Client: How does a nanobody grip a site that mixes greasy and aromatic side chains with charged ones? My target is a DUF1285 domain-containing protein from Rhodospirillales.

Target sequence: MTENLPNLSNLSRGGENNFPGPVGFTPRPGQIVCGDIDMRIDAQGLWHYLGSPIGRMELVKLFATVLRRDEAGDHWLITPAEMCRIRVDDAAFMAIELTTSGHGRDQEISFRTNIDQVFTLSDQHPLRIEIHPQTQEPAPYLALDHGLEAKLARPVFYEMVDLGVAEMVEQAHIYGVWSKGHFFPIGNMEDIEAP

Starting nanobody: QVQLVESGGGLVQAGGSLRLSCAASGSISSSLSIGWYRQAPGKERELVAAILVVGFIDYADSVKGRFTISRDNAKNTVYLQMNSLKPEDTAVYYCNFRRYRRSGSSDGRYSYWGKGTPVTVSS

Folding the sequences together gives this model.
């Protein structure tokens, strides 16, 4: 075995503390809340353990299967034995590739994450765009399963914007994209005219 | 066809400021994006700052907090205010304009580039 790699059967390494569990989750009998562990997903979606990048993608994919984001926005590795909180700097995943099929309102837009998950933009996986208060930059997110999100990498976001169209929605001229028969707003077209 | 003419480049000491201008021969109010890229010798062209179709602004991490992009639609001009300049900002700065894509077009001819304006930041 390589050095200090994390282990799903003993995430806390035998430690435990008096720590509030994930919001919206009830521990099962025998399941412990182990508090914070020294695991971090950075803003590029790279996983770190004990300050060092996890170099094995198969291990990262394994931990991703038990990753959950609770109702308070905290991220947890939840196994039958343990609930351990980790640090996530932005989103747990990055969408690094965009593909399309169909056209017009029959278009389907799918995203591939940095760990090779694939999700289709849809009512189940909608788009959310946040604006940073200091820079007014868009931070676009795709909703995934278990409260998790994938942040669109910059080239992927530009590619999605290029697939967009203007639509009249409830008296507003809105720019957005069609996927799976639904329109996902990106922004109000009138904001182009502001200085 | 839209022509883009950059101006405002030159030689400046580290810590100084420059304001670049990009004058477009046509309206910029319907742009998908308009902004600035730069290319240093021996490096690939990189995004500096862009105003996107709905007014979103995107900055390269290396220039956040130092550079500000803006536009004046009445003059069909986009600006890049560059403050706290560093020697690593030395590059040729290019204006780029992408028109809103029309239905049924797969053509990339709606992307236009200026000829560039050189910026040199001495230490």
């Amino acid at each position: 075995m390589t050095e200090n790699l994390p282990n799903l059967s003993n995430l806390s390494r035998g430690g435990e503390n008096n720590f509030p569990g994930p919001v919206g989750f009830t521990p099962r009998p025998g399941q412990i809340v182990c508090g914070d562990i020294d695991m971090r997903i950075d803003a590029q979606g790279l996983w770190h353990y004990l300050g060092s990048p996890i170099g094995r993608m198969e291990l990262v994919k394994l931990f991703a299967t038990v990753l959950r984001r609770d109702e308070a926005g905290d991220h947890w590795l939840i196994t039958p034995a343990e609930m351990c909180r980790i640090r996530v700097d932005d989103a747990a995943f990055m969408a690094i590739e965009l593909t399309t099929s169909g056209h017009g309102r029959d278009q389907e837009i799918s995203f591939r994450t940095n760990i090779d998950q694939v999700f289709t933009l849809s009512d189940q996986h909608p788009l959310r765009i946040e604006i940073h208060p200091q820079t007014q930059e868009p931070a676009p997110y795709l909703a995934l399963d278990h409260g998790l999100e994938a942040k669109l990498a910059r080239p992927v976001f530009y590619e999605m914007v290029d697939l967009g169209v203007a639509e009249m929605v409830e008296q507003a001229h809105i720019y957005g994209v069609w996927s799976k028969g639904h329109f996902f707003p990106i922004g109000n077209m009138e904001d182009i005219e502001a200085p | 066809q839209v022509q883009l003419v950059e101006s405002g480049g030159g030689l400046v000491q580290a810590g100084g400021s420059l304001r670049l201008s990009c004058a477009a021969s046509g309206s910029i109010s319907s742009s998908l994006s308009i902004g600035w890229y730069r290319q240093a010798p021996g490096k690939e062209r990189e995004l500096v700052a862009a105003i996107l179709v709905v007014g979103f602004i995107d900055y390269a991490d290396s220039v956040k907090g130092r550079f500000t992009i803006s536009r004046d639609n009445a003059k069909n001009t986009v600006y890049l205010q560059m403050n706290s300049l560093k020697p690593e900002d030395t590059a040729v700065y290019y204006c780029n304009f992408r028109r809103y894509r029309r239905s049924g077009s797969s053509d990339g001819r709606y992307s236009y580039w200026g000829k560039g304006t050189p910026v040199t930041v001495s230490s």

Consultant: It must cover the nonpolar surface while giving any buried charge a partner. All structures and binding effects here come from computer-built interfaces and their evaluation, not from measurement. Numbering runs sequentially along each chain, without an antibody scheme. Residues I mention above 123 are the target's, and the rest are the binder's.

Client: The starting nanobody is our working design. What does p.Val53Thr/p.Gly55Val/p.Tyr100Ile do?

Consultant: It is predicted to be severely damaging, and no reliable pose emerges. Val53 in CDR2 and Tyr100 in CDR3 both lay against the target's Tyr175 and Met189. Threonine's hydroxyl may suit that greasy patch poorly, but this trial cannot separate the edits.

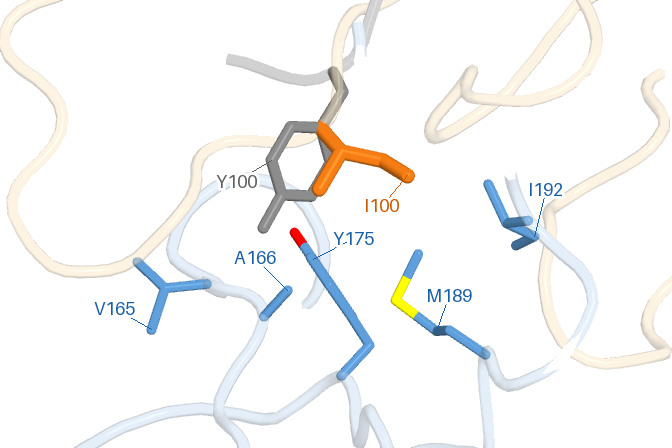
The p.Tyr100Ile edit near Ala166, Tyr175 and Met189, with the old side chain gray, the new one orange and target residues blue. These views use one predicted model apiece and draw its polar contacts as dashes; the description keeps to bonds found in a majority of the models.

Client: And p.Leu32Met/p.Gly55Ser/p.Arg101Ser?

Consultant: Heavy damage is predicted, again without a trustworthy pose. Leu32 in CDR1 rested on the target's Val161 and Asp162, while Gly55 and Arg101 only grazed the surface. The cause is unresolved.

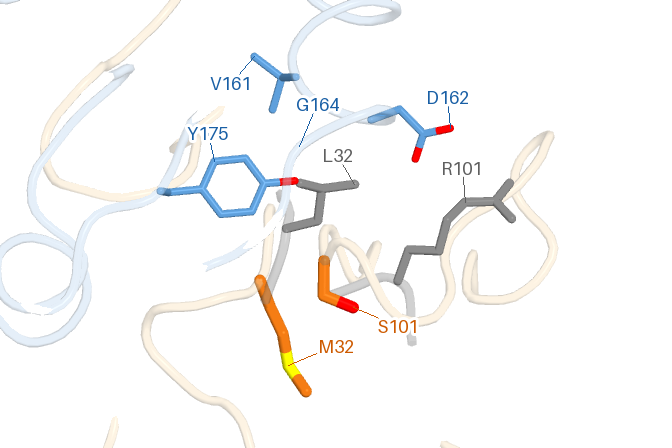
The p.Leu32Met/p.Arg101Ser edits, overlaid on the earlier pose, near target Val161, Asp162 and Tyr175.

Client: What about p.Ser31Arg/p.Ile57Pro/p.Tyr100Pro?

Consultant: That set is predicted to be damaging. Pro57 settles against the target's Gln136, but Arg31 finds no lasting partner. Pro100 merely brushes Tyr175, where tyrosine also covered Ala166 and Met189, and Leu32 leaves Val161. Lost nonpolar cover is a plausible cost.

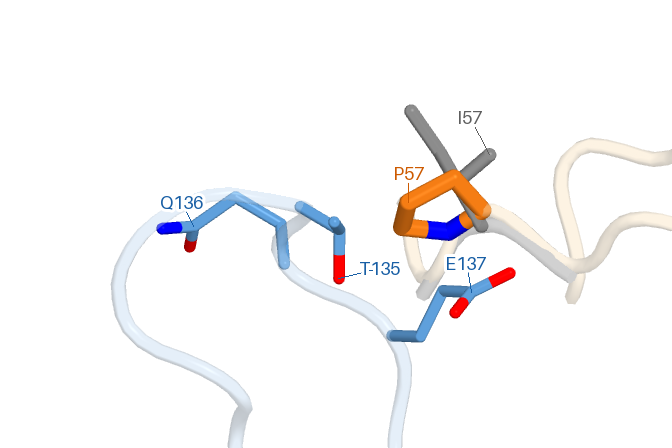
The p.Ile57Pro edit beside target Thr135, Gln136 and Glu137.

Client: How does p.Val54Gly/p.Phe56Met/p.Tyr100Ile fare?

Consultant: It is predicted to be strongly advantageous and becomes the working design. Gly54 gives up valine's packing against the target's Gly187 and Met189. Met56 keeps Ile131, Pro138 and Phe157 but releases Ile129 and Ile186, while Ile100 keeps Tyr175 and Met189. Smaller or more flexible residues may let the loops seat better, though no single edit can take the credit.

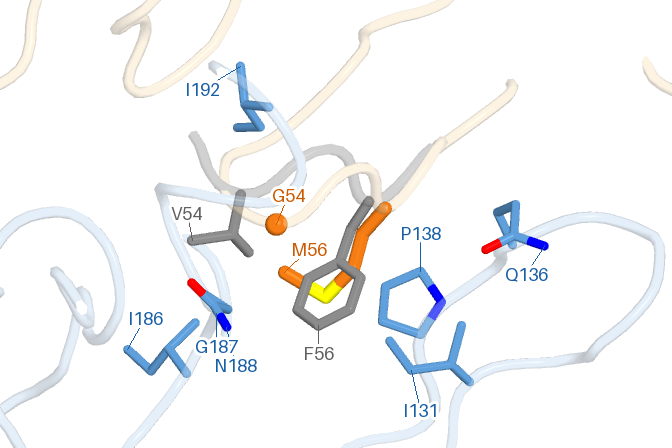
The p.Val54Gly/p.Phe56Met edits near target Ile131, Pro138, Ile186 and Gly187.

Client: What happens with p.Arg102Asn?

Consultant: The edit is predicted to be tolerated, with no real change, so it is not kept. Arg102 in CDR3 formed a salt bridge with the target's Glu193, and asparagine makes no stable contact. That bridge appears dispensable.

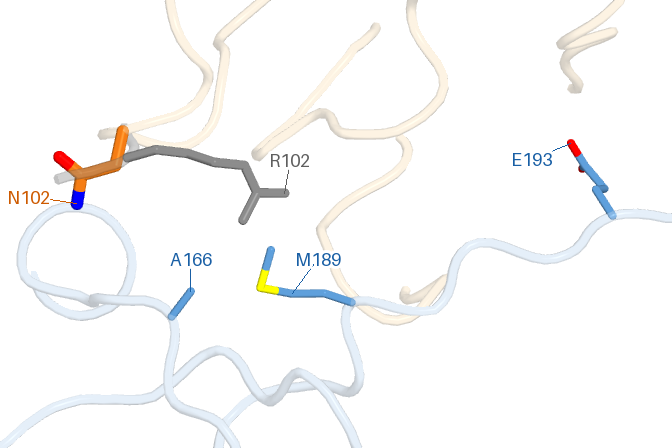
The p.Arg102Asn edit near target Ala166, Met189 and Glu193.

Client: And p.Leu52Val/p.Gly54Pro/p.Gly55Ala?

Consultant: Together they are predicted to be damaging. Val52 still meets the target's Tyr158 and Pro54 now presses against Gly187, but Asp58 loses its hydrogen bond to Tyr158 and Leu32 loses Val161. Replacing both glycines may stiffen CDR2 into a poorer shape, although the shorter residue at 52 could also contribute.

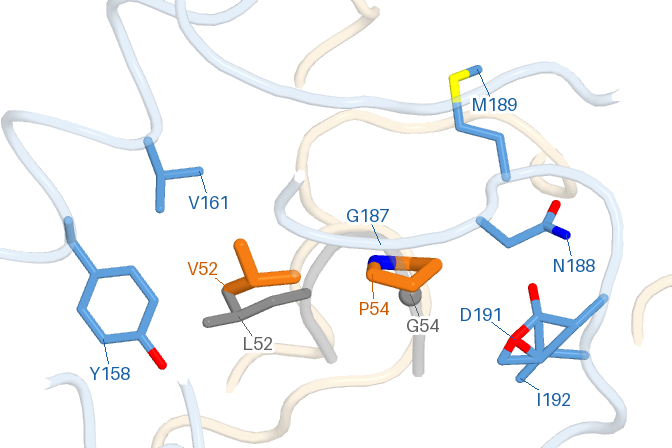
The p.Leu52Val/p.Gly54Pro edits near target Tyr158, Val161 and Gly187.

Client: What does p.Asp58Lys do?

Consultant: It is predicted to be severely damaging, leaving no dependable pose. Asp58 in CDR2 formed a salt bridge with the target's Arg154 and a hydrogen bond with Tyr158. Lysine would put a positive charge beside that arginine, which probably outweighs any relief from removing an acid near Glu137.

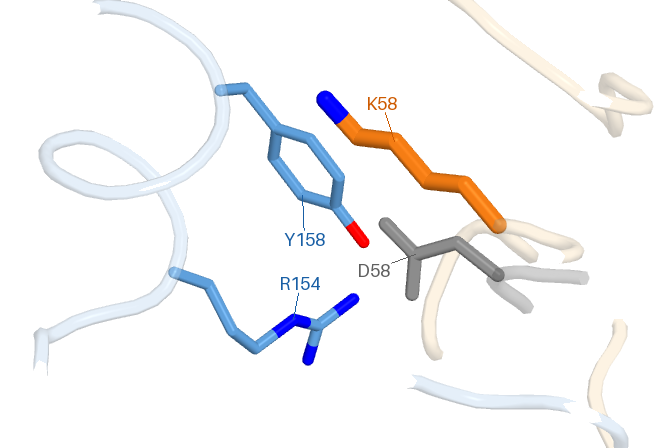
The p.Asp58Lys edit beside target Arg154 and Tyr158.

Client: How about p.Asp58Glu/p.Arg98His/p.Arg102Val?

Consultant: This trial is predicted to be highly damaging. Glu58 preserves aspartate's contacts, but neighbouring Tyr59 loses its backbone hydrogen bond to the target's Arg154. The CDR3 salt bridges from Arg98 to Asp162 and from Arg102 to Glu193 also vanish. Since the latter seemed dispensable, I suspect the loss of Arg98 or the longer acid at 58.

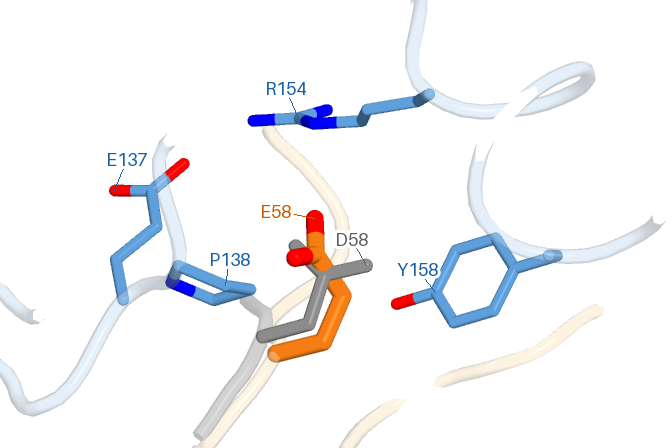
The p.Asp58Glu edit among target Glu137, Arg154 and Tyr158.

Client: And p.Leu32Ile?

Consultant: It is predicted to be advantageous, and the working design takes it on. Leucine touched the target's Val161 and Tyr175, whereas isoleucine holds only Tyr175. The contacts do not explain the gain, though branching nearer the backbone might steady CDR1.

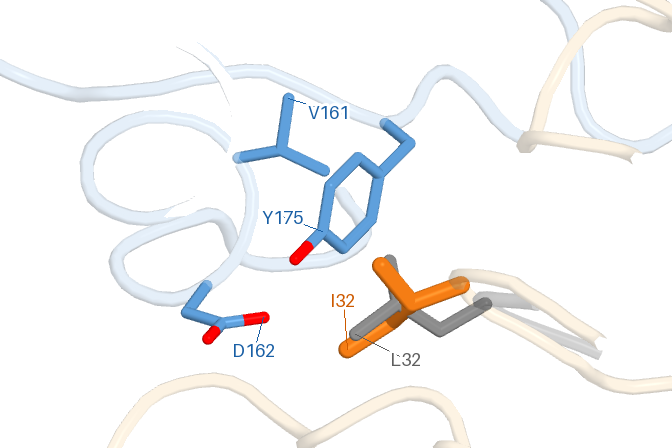
The p.Leu32Ile edit near target Val161, Asp162 and Tyr175.

Client: What comes of p.Ser103Glu?

Consultant: The swap is predicted to be tolerated but neutral, so serine stays. Ser103 in CDR3 lay against the target's Val165, and glutamate has no consistent partner. That contact seems to matter little.

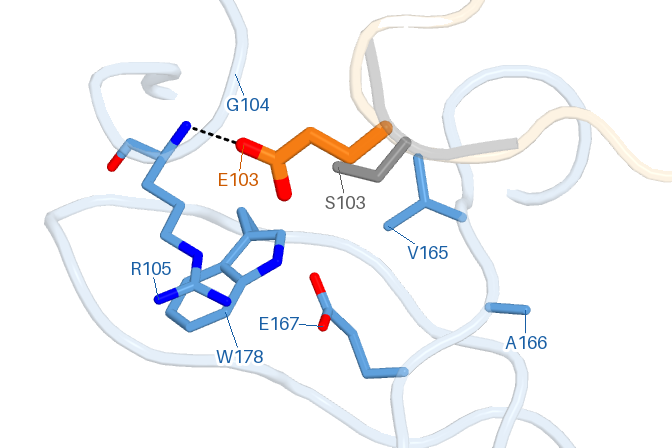
The p.Ser103Glu edit near target Val165, Ala166 and Glu167.

Client: What about p.Gly55Tyr?

Consultant: Tyrosine is predicted to be advantageous here and joins the working design. Glycine only skimmed the target's Gln136, while Tyr55 lies against Ile131 and hydrogen-bonds to the backbone of Ile186. Elsewhere, Ser29 gains a backbone hydrogen bond with Glu193, and framework Leu47 meets Tyr158. A long ring with a polar tip probably supplies both cover and bonding. The smaller replacements at 55 came with other edits, so their own effects are unknown.

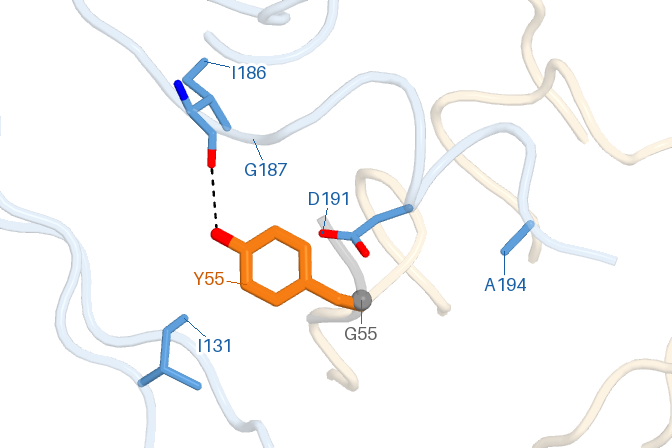
The p.Gly55Tyr edit near target Ile131, Ile186 and Gly187.

Client: And p.Leu52Phe?

Consultant: The prediction is that it is severely damaging. Leucine nestled against the target's Phe157 and Tyr158, but phenylalanine keeps only Tyr158. Ser29 parts from Glu193 and Leu47 from Arg154, despite a new salt bridge from Asp61 to Arg154. The ring may be too bulky, shifting the whole binder.

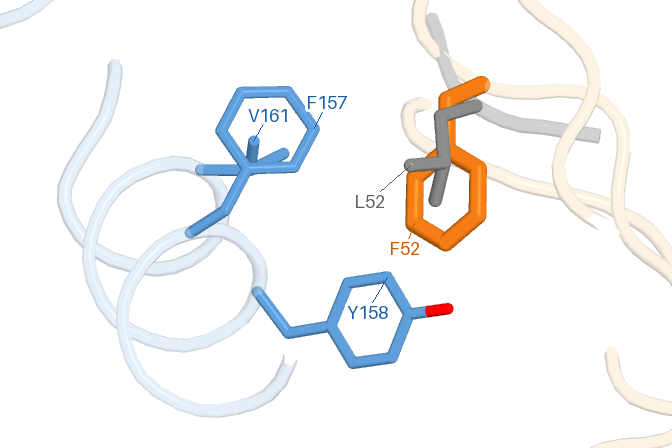
The p.Leu52Phe edit beside target Phe157, Tyr158 and Val161.

Client: What does p.Ile57Leu do?

Consultant: It is predicted to be tolerated, without benefit, and is not carried forward. Both residues touch the target's Gln136 and form a backbone-to-backbone hydrogen bond with it. That bond needs no particular branching, which may explain the tie.

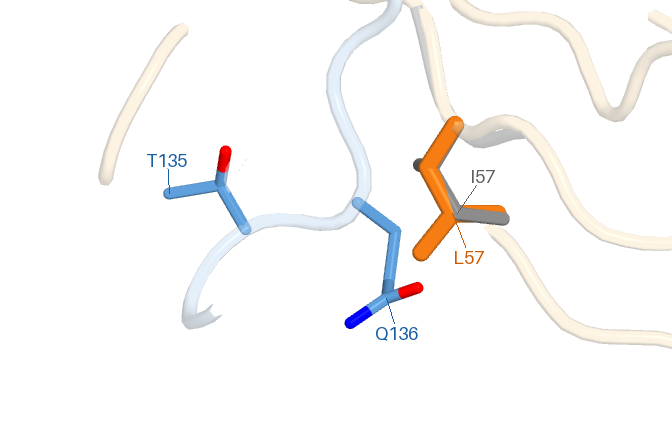
The p.Ile57Leu edit beside target Thr135 and Gln136.

Client: How does p.Gly54Glu fare?

Consultant: Glutamate is predicted to be damaging. Where glycine hardly touched the target, it reaches Met189 and hydrogen-bonds to the backbone of Glu190. However, Val53 trades Ile186 for Met189, and Ser29 loses Glu193. A side chain here may displace the loop, consistent with the valine and proline designs, and the nearby acids may repel this one.

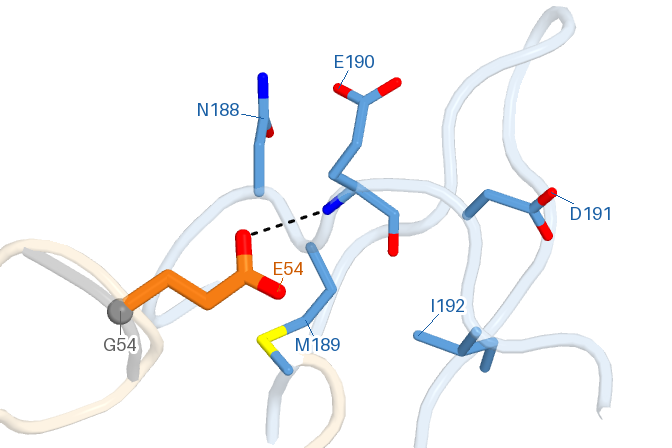
The p.Gly54Glu edit near target Met189, Glu190 and Asp191.

Client: And p.Val53Ser?

Consultant: That edit is predicted to be severely damaging. Valine sat among the target's Tyr175, Ile186, Gly187 and Ile192, and serine retains only Ile192. A small polar residue probably leaves this hydrophobic hollow underfilled. The earlier trial containing threonine also fits a dislike of hydroxyls here.

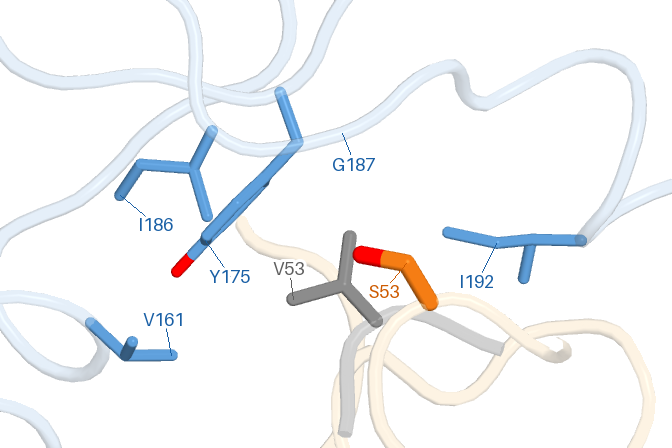
The p.Val53Ser edit among target Tyr175, Ile186, Gly187 and Ile192.

Client: Which design is best overall?

Consultant: The one carrying p.Leu32Ile/p.Val54Gly/p.Gly55Tyr/p.Phe56Met/p.Tyr100Ile. It is predicted to be strongly advantageous over the start, and its interface is modelled with confidence.

Final sequence: QVQLVESGGGLVQAGGSLRLSCAASGSISSSISIGWYRQAPGKERELVAAILVGYMIDYADSVKGRFTISRDNAKNTVYLQMNSLKPEDTAVYYCNFRRIRRSGSSDGRYSYWGKGTPVTVSS

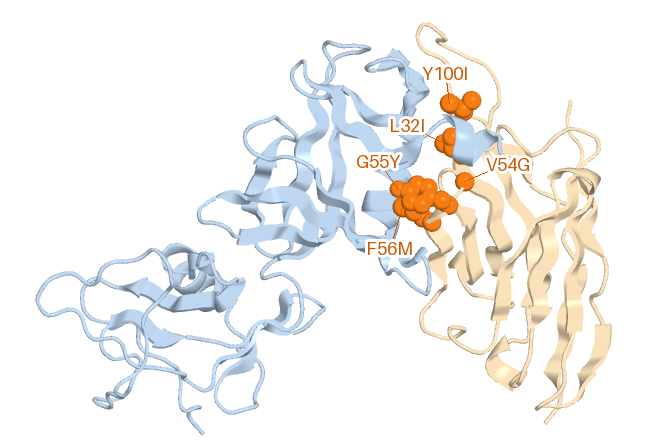
The whole final complex, with the target pale blue, the binder pale orange and side chains that differ from the start as orange spheres.

Client: So what does this target want from a binder?

Consultant: The predictions favor an interface centred on CDR2, with closely sized nonpolar side chains. Leu52 fits the target's Phe157 and Tyr158, and Val53 fills the hollow by Tyr175 and Ile186. Glycine suits 54, while tyrosine at 55 covers Ile131 and bonds to the backbone of Ile186. Isoleucine at 32 is preferred beside Tyr175. Met56 and Ile100 complete the nonpolar cover, though they are supported only together with Gly54.

For polar contacts, the predictions favor Asp58 facing the target's Arg154 and Tyr158 and, less certainly, Arg98 facing Asp162. Positions 57, 102 and 103 allow some variation. They argue against a positive charge at 58, an aromatic ring at 52, a small polar residue at 53 and glutamate at 54, even though that glutamate adds contacts of its own.